# Reshaping a minibinder for MraZ

The target was the transcriptional regulator MraZ from an Actinomycetes bacterium.

Target sequence: MVFTGTYERSLDGKGRLVLPPKHRAKLPMGGYLTPHAGCLALFPTDVFEEMLSHMREQVRAGELERAALVGASTSAEEVELDAQGRIVLPPRLRSFAALENEVVVTGVYDHVEIWSAASWQLASDSFTDSAVTVFANGRGV

Starting binder sequence: SEEEAIEEIIASAFIRLISLRLARDKVRREGGDKKLEELLERLIAQAESNYSRALAYRAKRRFGQ

Backbone model:
């Protein structure tokens, strides 16, 4: 029900992540993996649907563009646990979040964030200015 | 294109911010976990800064500033 704790993990050669046991126990059916700025977010299905429902209400009220709602639903990928409690992080999403071998998995109450260890260190050390630079450096515009 | 990349960054920053605010609101309603609330407040502040910087970057591109 509640996701807490921050864990260091490694991806294997196929981009699979072994979820921490406490997080795995709350995601027995897997969930939705979405690109968030600076990281990936892993949602239980009901929480993901709640997020979309909230965004739909904001579109209805004229506070959010419909394109943002469509983007949230189309950019997400459903993931399942394998027999060893691993999820496969799709290559597109790993590239988006600049994930390498070492990752940090952190619970943020109703979902999980997955960060590269480098990005997490930067975020943990400073709240003021580095995150936009990290996004720009990796994209090759 | 560069415009598409910029818009993707803005959208992903906005979605993260909304998701974190929803989580924080739930923690406040249910109470009792001050460490988690503090983490969420820090992540929200970071997400707000990221979103504002992405918007500012787009504005500079559009207006030559």
């Amino acid at each position: 029900m509640v996701f807490t704790g921050t864990y260091e993990r490694s991806l294997d050669g196929k981009g699979r992540l072994v979820l921490p046991p406490k997080h795995r126990a709350k995601l027995p059916m897997g969930g939705y993996l979405t690109p968030h700025a600076g990281c990936l977010a892993l949602f239980p299905t009901d929480v993901f649907e709640e997020m979309l429902s909230h965004m739909r209400e904001q579109v209805r009220a004229g506070e959010l563009e419909r394109a943002a709602l469509v983007g949230a639903s189309t950019s997400a990928e459903e993931v399942e646990l394998d027999a060893q409690g691993r999820i496969v992080l799709p290559p597109r999403l790993r590239s988006f979040a600049a994930l390498e071998n070492e990752v940090v998995v952190t619970g943020v109450y109703d979902h999980v964030e997955i960060w590269s260890a480098a990005s997490w260190q930067l975020a943990s050390d400073s709240f003021t200015d580095s995150a936009v630079t990290v996004f720009a450096n990796g994209r090759g515009v | 294109s560069e415009e598409e990349a910029i818009e993707e960054i803005i959208a992903s920053a906005f979605i993260r911010l909304i998701s974190l605010r929803l989580a924080r609101d739930k923690v406040r309603r249910e109470g009792g976990d001050k460490k988690l609330e503090e983490l969420l407040e820090r992540l929200i502040a970071q997400a707000e800064s990221n979103y504002s910087r992405a918007l500012a970057y787009r504005a500079k591109r559009r207006f030559g500033q």

Every structure and binding outcome here was predicted by computation, and none was measured.

## The second helix and the target's Val108

Round 1 changed the binder's Gln46 to Lys, on its second helix. The glutamine had only grazed the target's Trp115 and Phe127. Engineered into the starting design, our first baseline, the replacement loosened predicted binding. Lys46 found no lasting partner, so it may have given up a faint contact while adding a charge with nothing to pair with.

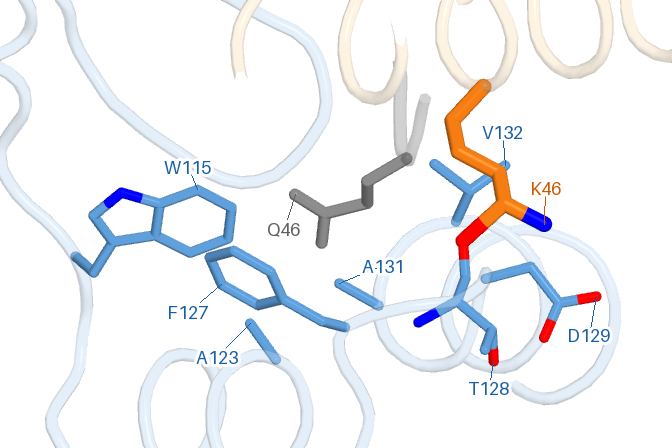
Gln46 to Lys, with the old side chain in gray, the new one in orange and target residues, including Trp115 and Phe127, in blue. These views use one predicted model apiece and draw its polar contacts as dashes; the description keeps to bonds found in a majority of the models.

Round 2 changed Asn50 to Arg, one turn along the same helix, where the asparagine had rested against the target's Phe135. I'd call this one a winner for predicted binding, and it became the baseline. Arg50 lay against the target's Ala37 instead. No salt bridge appeared, so the longer reach of arginine may have mattered more than its charge.

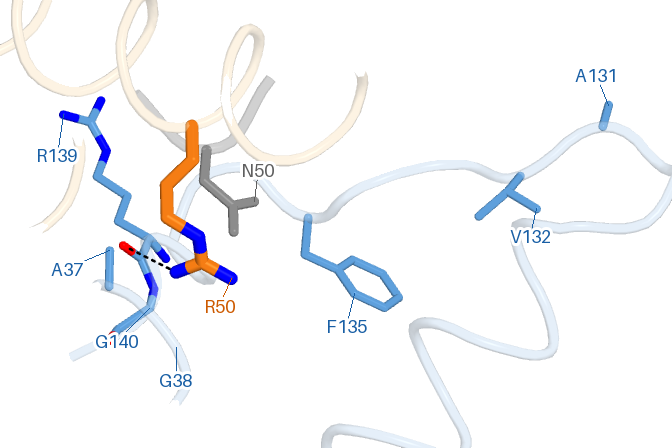
Asn50 to Arg, with the target's Ala37, Gly38 and Phe135.

Round 3 changed Leu20 to Met on the first helix, where the leucine had touched the target's Val108. Modelled engagement of the target waned sharply, and the leucine stayed. The variant could not be placed reliably on MraZ. Both residues are hydrophobic, but branched leucine perhaps fitted this spot better than slender, flexible methionine.

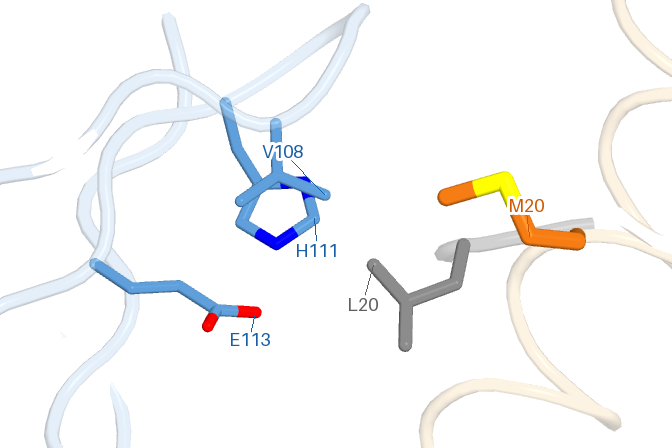
Leu20 to Met, with the target's Val108, His111 and Glu113.

Round 4 changed Gln46 to Tyr. In this baseline, the glutamine formed a hydrogen bond with the target's Ser126. Compared with the baseline, the variant's predicted binding was judged far worse, and it was dropped. No trustworthy complex emerged, though a rigid aromatic ring may have been too bulky for a space that suited a flexible amide.

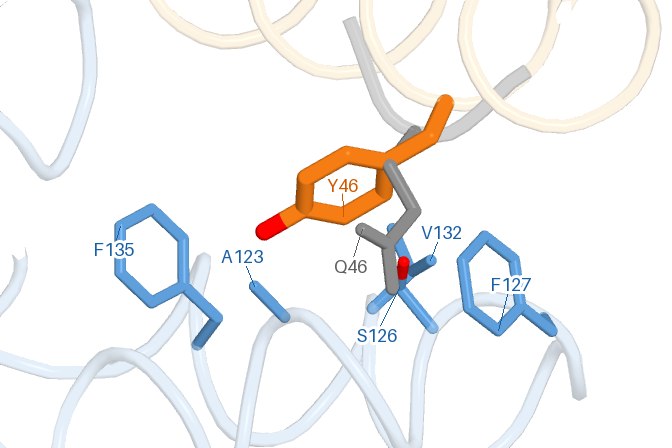
Gln46 to Tyr, with the target's Ser126, Phe127 and Phe135.

## The target's His36 and Tyr109 patches

Round 5 combined Ser12 to Met, Phe14 to Ile, Arg16 to Ile and Tyr57 to Trp. On the first helix, Ser12 had touched the target's His36 and Ala37, sharing a backbone hydrogen bond with the latter, and Phe14 had met its Gln58 and Leu64. Arg16 had lain against the target's His36 and Trp115 and formed a salt bridge with Glu113. Tyr57, on the second helix, had no regular partner.

The set was expected to lower affinity greatly and was discarded. It gave no dependable bound structure. Isoleucine cannot form arginine's salt bridge, which is one plausible cause, but the four effects could not be separated.

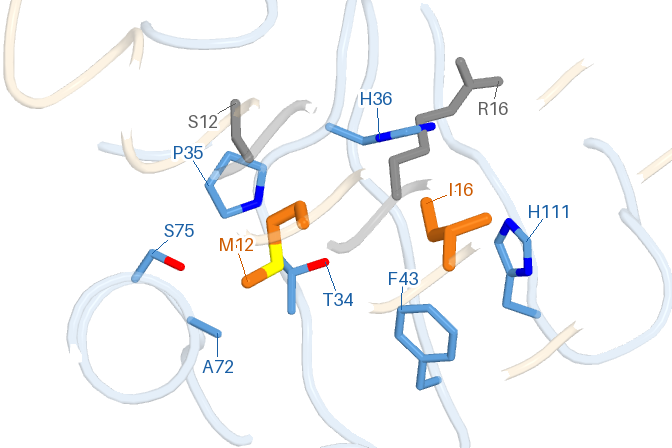
Ser12 to Met and Arg16 to Ile, with the target's Pro35, His36 and Phe43.

Round 6 changed Leu36 to Met on the binder's second helix, where the leucine had contacted the target's Val108 and Tyr109. The computation gave tighter binding, making this the baseline. Met36 kept both partners and also reached the target's Thr4, while the binder's Gln46 settled against the target's Phe127. The longer, unbranched chain probably covered this patch more fully.

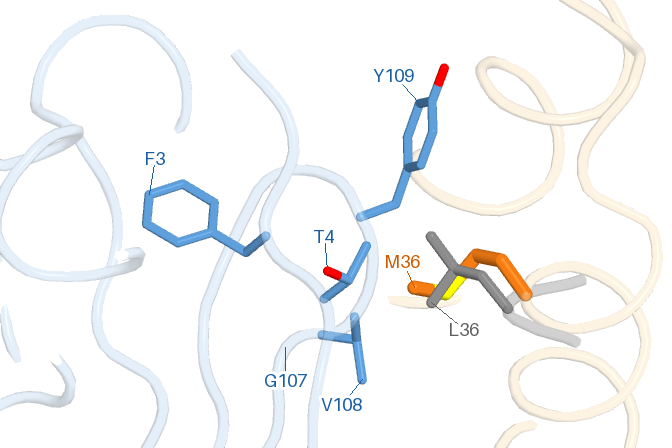
Leu36 to Met, with the target's Thr4, Val108 and Tyr109.

Round 7 changed Glu8 to Met, early in the first helix. The glutamate had paired with the target's Arg92 in the starting design but had no persistent contact in this baseline. Built into it, the replacement loosened predicted binding considerably and was set aside. Met8 touched the target's Pro35 and Phe96, but the binder's Leu20 and Glu30 lost their packing against the target's Val108 and Tyr109, respectively. A gain at one end of the helix may have unsettled the other.

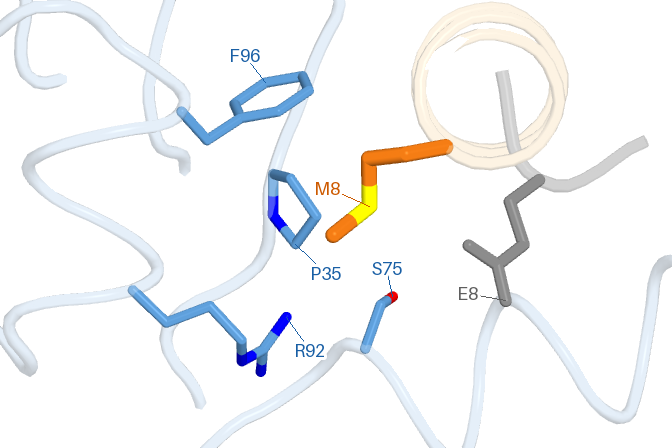
Glu8 to Met, with the target's Pro35, Arg92 and Phe96.

Round 8 changed Leu40 to Met on the second helix, where the leucine had leaned on the target's Val108. I'd call it roughly neutral for predicted binding, and the baseline stood. Met40 held the same contact, although the binder's Leu43 slipped off the target's Phe127. Either hydrophobic side chain seemed adequate here.

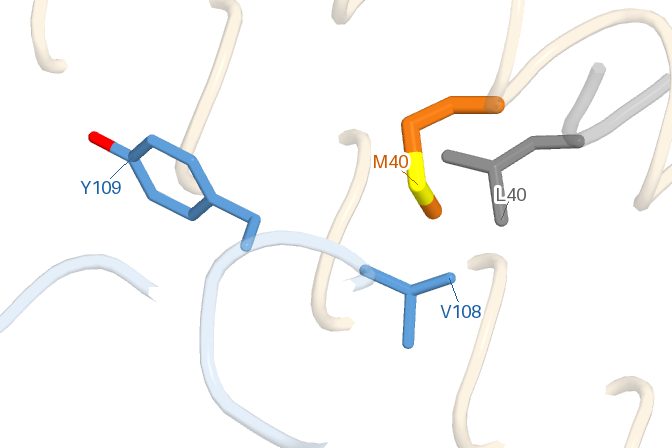
Leu40 to Met, with the target's Val108 and Tyr109.

Round 9 paired Ala23 to Ile with Gln46 to Lys. The alanine, on the first helix, had only skimmed the target's Val108, Tyr109 and Asp110, and the glutamine had rested on its Phe127. Predicted engagement intensified, and both replacements entered the baseline.

Ile23 packed against the target's Tyr109 and Asp110, Lys46 had no stable partner, and the binder shifted on MraZ. Its Glu8 gained contact with the target's Pro35 and a salt bridge with Arg92. Meanwhile, its Ile15 left the target's His36 and Met55, and its Arg16 left the target's Trp115. The larger isoleucine plausibly filled space that alanine had left empty. Lys46 alone had been unfavorable, which pointed toward Ile23, but that test had used an earlier baseline.

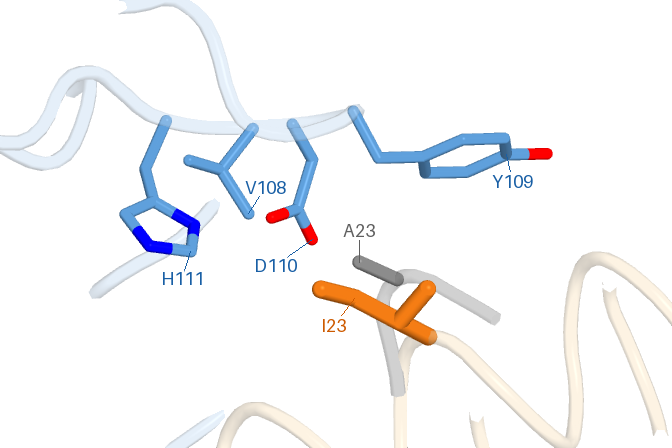
Ala23 to Ile, with the target's Val108, Tyr109, Asp110 and His111.

## The middle of the first helix and the binder's tail

Round 10 changed Leu22 to Pro. The leucine had nestled against Glu50, Met51 and His54 on a target helix. Set against the baseline, the variant's modelled binding was judged far worse, so Leu22 remained. No convincing placement was found. Proline lacks the backbone hydrogen that a helix needs for its internal bonding, so it probably distorted the helix as well as removing leucine's packing.

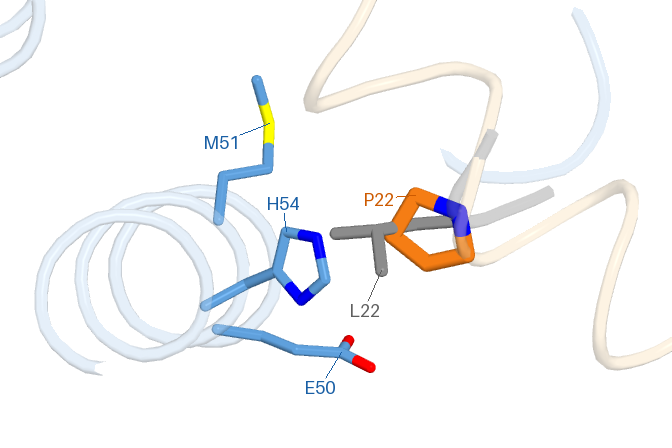
Leu22 to Pro, laid onto the earlier design's pose, with the target's Glu50, Met51 and His54.

Round 11 changed Arg16 to Ala. The arginine had packed against the target's His36 and Ala37, hydrogen-bonded to their backbone and formed the salt bridge with Glu113. This replacement was expected to lower affinity steeply and was not kept. The binder's position became uncertain. Alanine's methyl group offers neither the charge nor the hydrogen bonds, and their loss could also have contributed in round 5.

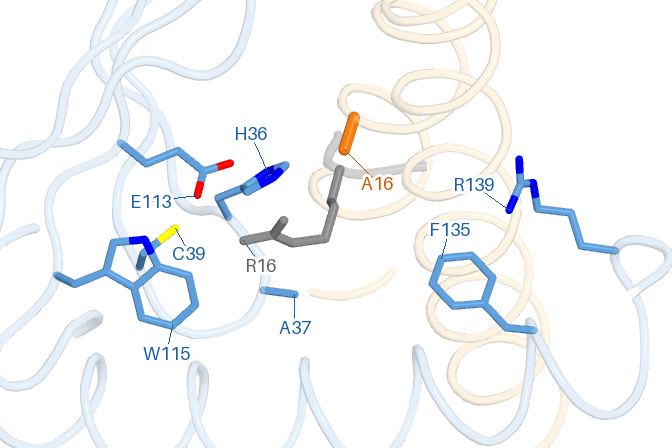
Arg16 to Ala, with the target's His36, Ala37 and Glu113.

Round 12 changed Lys60 to Arg near the end of the second helix, where the lysine had made no sustained contact with MraZ. Computed binding was essentially unaltered, and the baseline kept its lysine. Arg60 was just as unengaged, so exchanging positive residues away from the interface apparently mattered little.

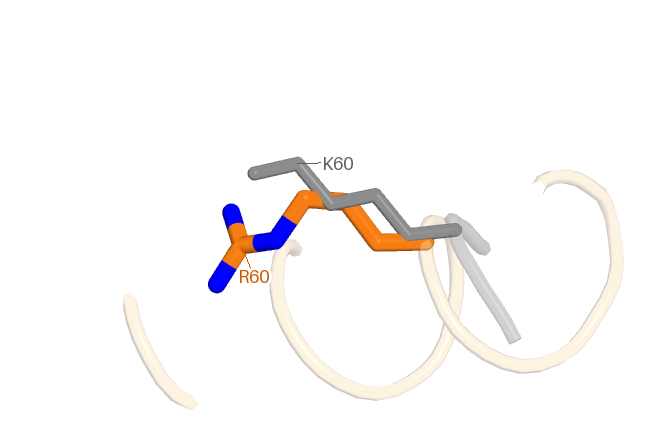
Lys60 to Arg, with no target residue close enough to be drawn.

## Around the target's Pro35, Phe43 and Phe96

Round 13 combined Ser12 to Ala with Phe14 to Tyr. The serine had touched the target's Pro35, His36 and Phe96 and made the backbone hydrogen bond with Ala37. The phenylalanine had sat among the target's Met55, Leu64 and Ala68. Introduced into the baseline, the pair greatly loosened predicted binding and was left behind.

Ala12 kept the packing but not the hydrogen bond, and Tyr14 lost the target's Ala68. Other contacts rearranged: the binder's Ile18 came off the target's Met55, for example, while its Arg58 gained a salt bridge with the target's Glu65. Tyrosine's hydroxyl may have been a poor match for a hydrophobic patch, though neither replacement was tested alone.

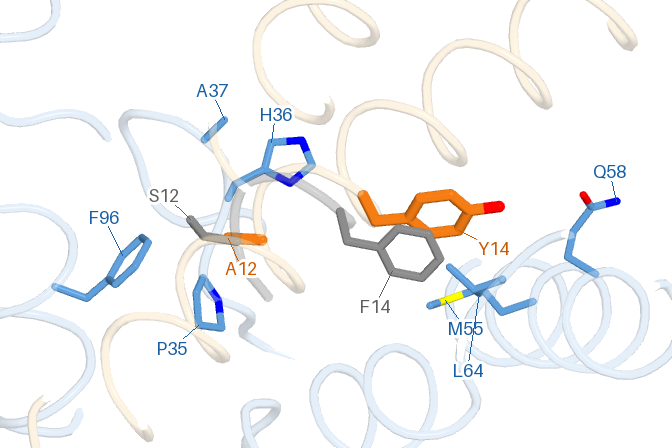
Ser12 to Ala and Phe14 to Tyr, with the target's Pro35, His36, Met55, Leu64 and Phe96.

Round 14 combined Glu8 to Val with Ser19 to Tyr. The glutamate had contacted the target's Pro35 and Phe96 and paired with its Arg92, while the serine had sat against its Phe43. Predicted engagement waned drastically, and the baseline held. There was no credible complex to inspect. Tyrosine could have crowded Phe43, and valine both removes the charge and tends to sit poorly in helices.

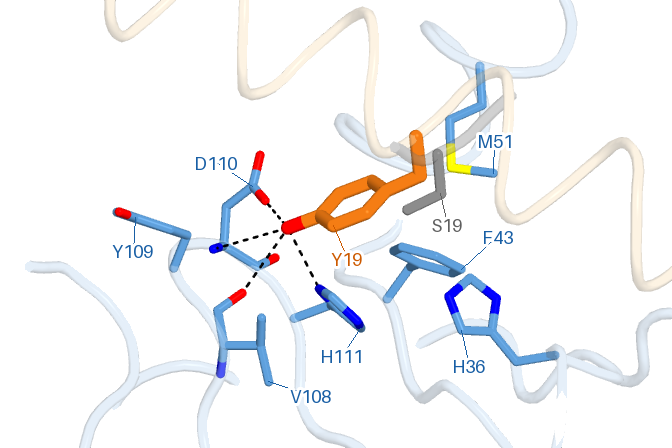
Ser19 to Tyr, with the target's His36, Phe43 and Met51.

Round 15 brought together Glu8 to Met, Ala11 to Ile, Ser12 to Ala and Met36 to Leu. The binder's Glu8 and Ser12 had the contacts just described, and its Ala11 had only brushed the target's Gly71, Ala72 and Ser75. Its Met36 by now lay against the target's Phe135. Modelled engagement intensified, and all four replacements joined the baseline.

Met8 packed against the target's Pro35, Arg92 and Phe96 without a salt bridge, and Ile11 made firmer contact with its Gly71 and Ser75. Ala12 retained both the packing and the backbone hydrogen bond, while Leu36 hardly reached Phe135. A broader hydrophobic face on the first helix may explain the gain, but no single replacement could be credited. Met8 alone and Ala12 with Tyr14 had both fared badly, so their effects seemed to depend on neighboring residues or on how the binder sat.

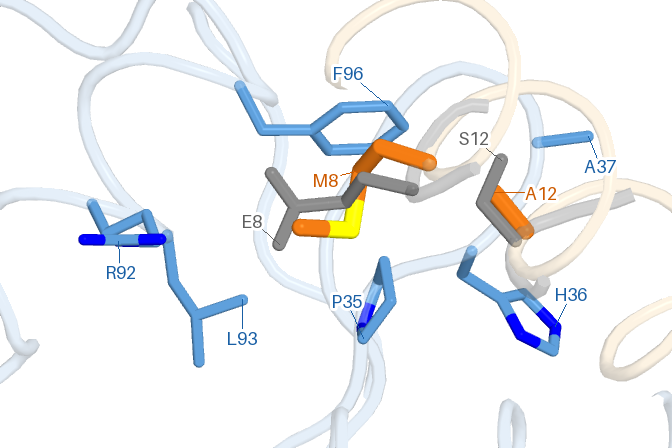
Ser12 to Ala and Glu8 to Met, with the target's Pro35, His36, Ala37, Arg92 and Phe96.

Round 16 combined Ala13 to Ile, Ile15 to Met, Ser19 to Ile and Leu39 to Met. Ala13 had grazed the target's Ala37, and Ile15 had pressed against its Pro35, Phe43 and Ala72. Ser19 had also met Phe43, while Leu39, on the second helix, had touched the target's Asp129 and Ala131. Against the baseline, predicted binding was judged far worse, and the set was rejected. Without a reliable structure, contacts could not explain why. As in round 14, extra bulk at position 19 was one suspect.

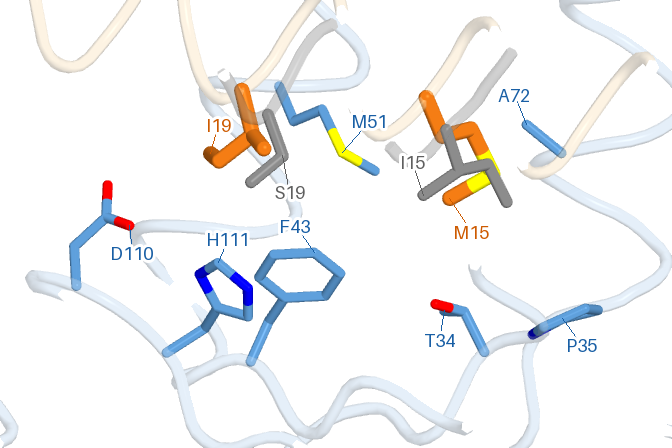
Ile15 to Met and Ser19 to Ile, with the target's Pro35, Phe43 and Ala72.

## The whole interface

The best design came from round 15. It had a confidently modelled interface and was predicted to bind far better than the start. It carried Glu8 to Met, Ala11 to Ile, Ser12 to Ala, Ala23 to Ile, Gln46 to Lys and Asn50 to Arg, with position 36 back at leucine.

Final binder sequence: SEEEAIEMIIIAAFIRLISLRLIRDKVRREGGDKKLEELLERLIAKAESRYSRALAYRAKRRFGQ

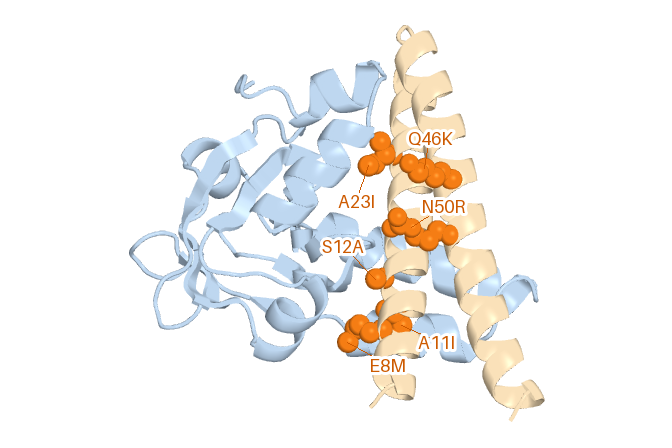
The final complex, with the target in pale blue, the binder in pale orange and side chains that differ from the start as orange spheres.

The predictions favored a binder whose first helix carried most of the interface through a largely hydrophobic face. Met8 and a small Ala12 covered the target's Pro35 and Phe96, with Ile11 against its Gly71 and Ser75, although these were favored only in combination. Ile15 and a small Ser19 met the target's Phe43. Phe14, Ile18 and Leu22 lined the surface around its Met51 and Met55, while Ile23 and Val27 met its Tyr109.

Polar contacts complemented that face. The best supported was Arg16, which engaged the target's Glu113 and Ala37 backbone. Lys26 paired with the target's Glu50 and Asp110, and Glu30 hydrogen-bonded to its Tyr109. From the second helix, Leu39 and Arg42 met the target's Asp129, and a long Arg50 reached its Ala37.

On the binder, the predictions argued against removing Arg16 or placing proline at 22, methionine at 20 or tyrosine at 46. Less certainly, since these came only in combinations, they also disfavored replacing Phe14 or enlarging Ser19.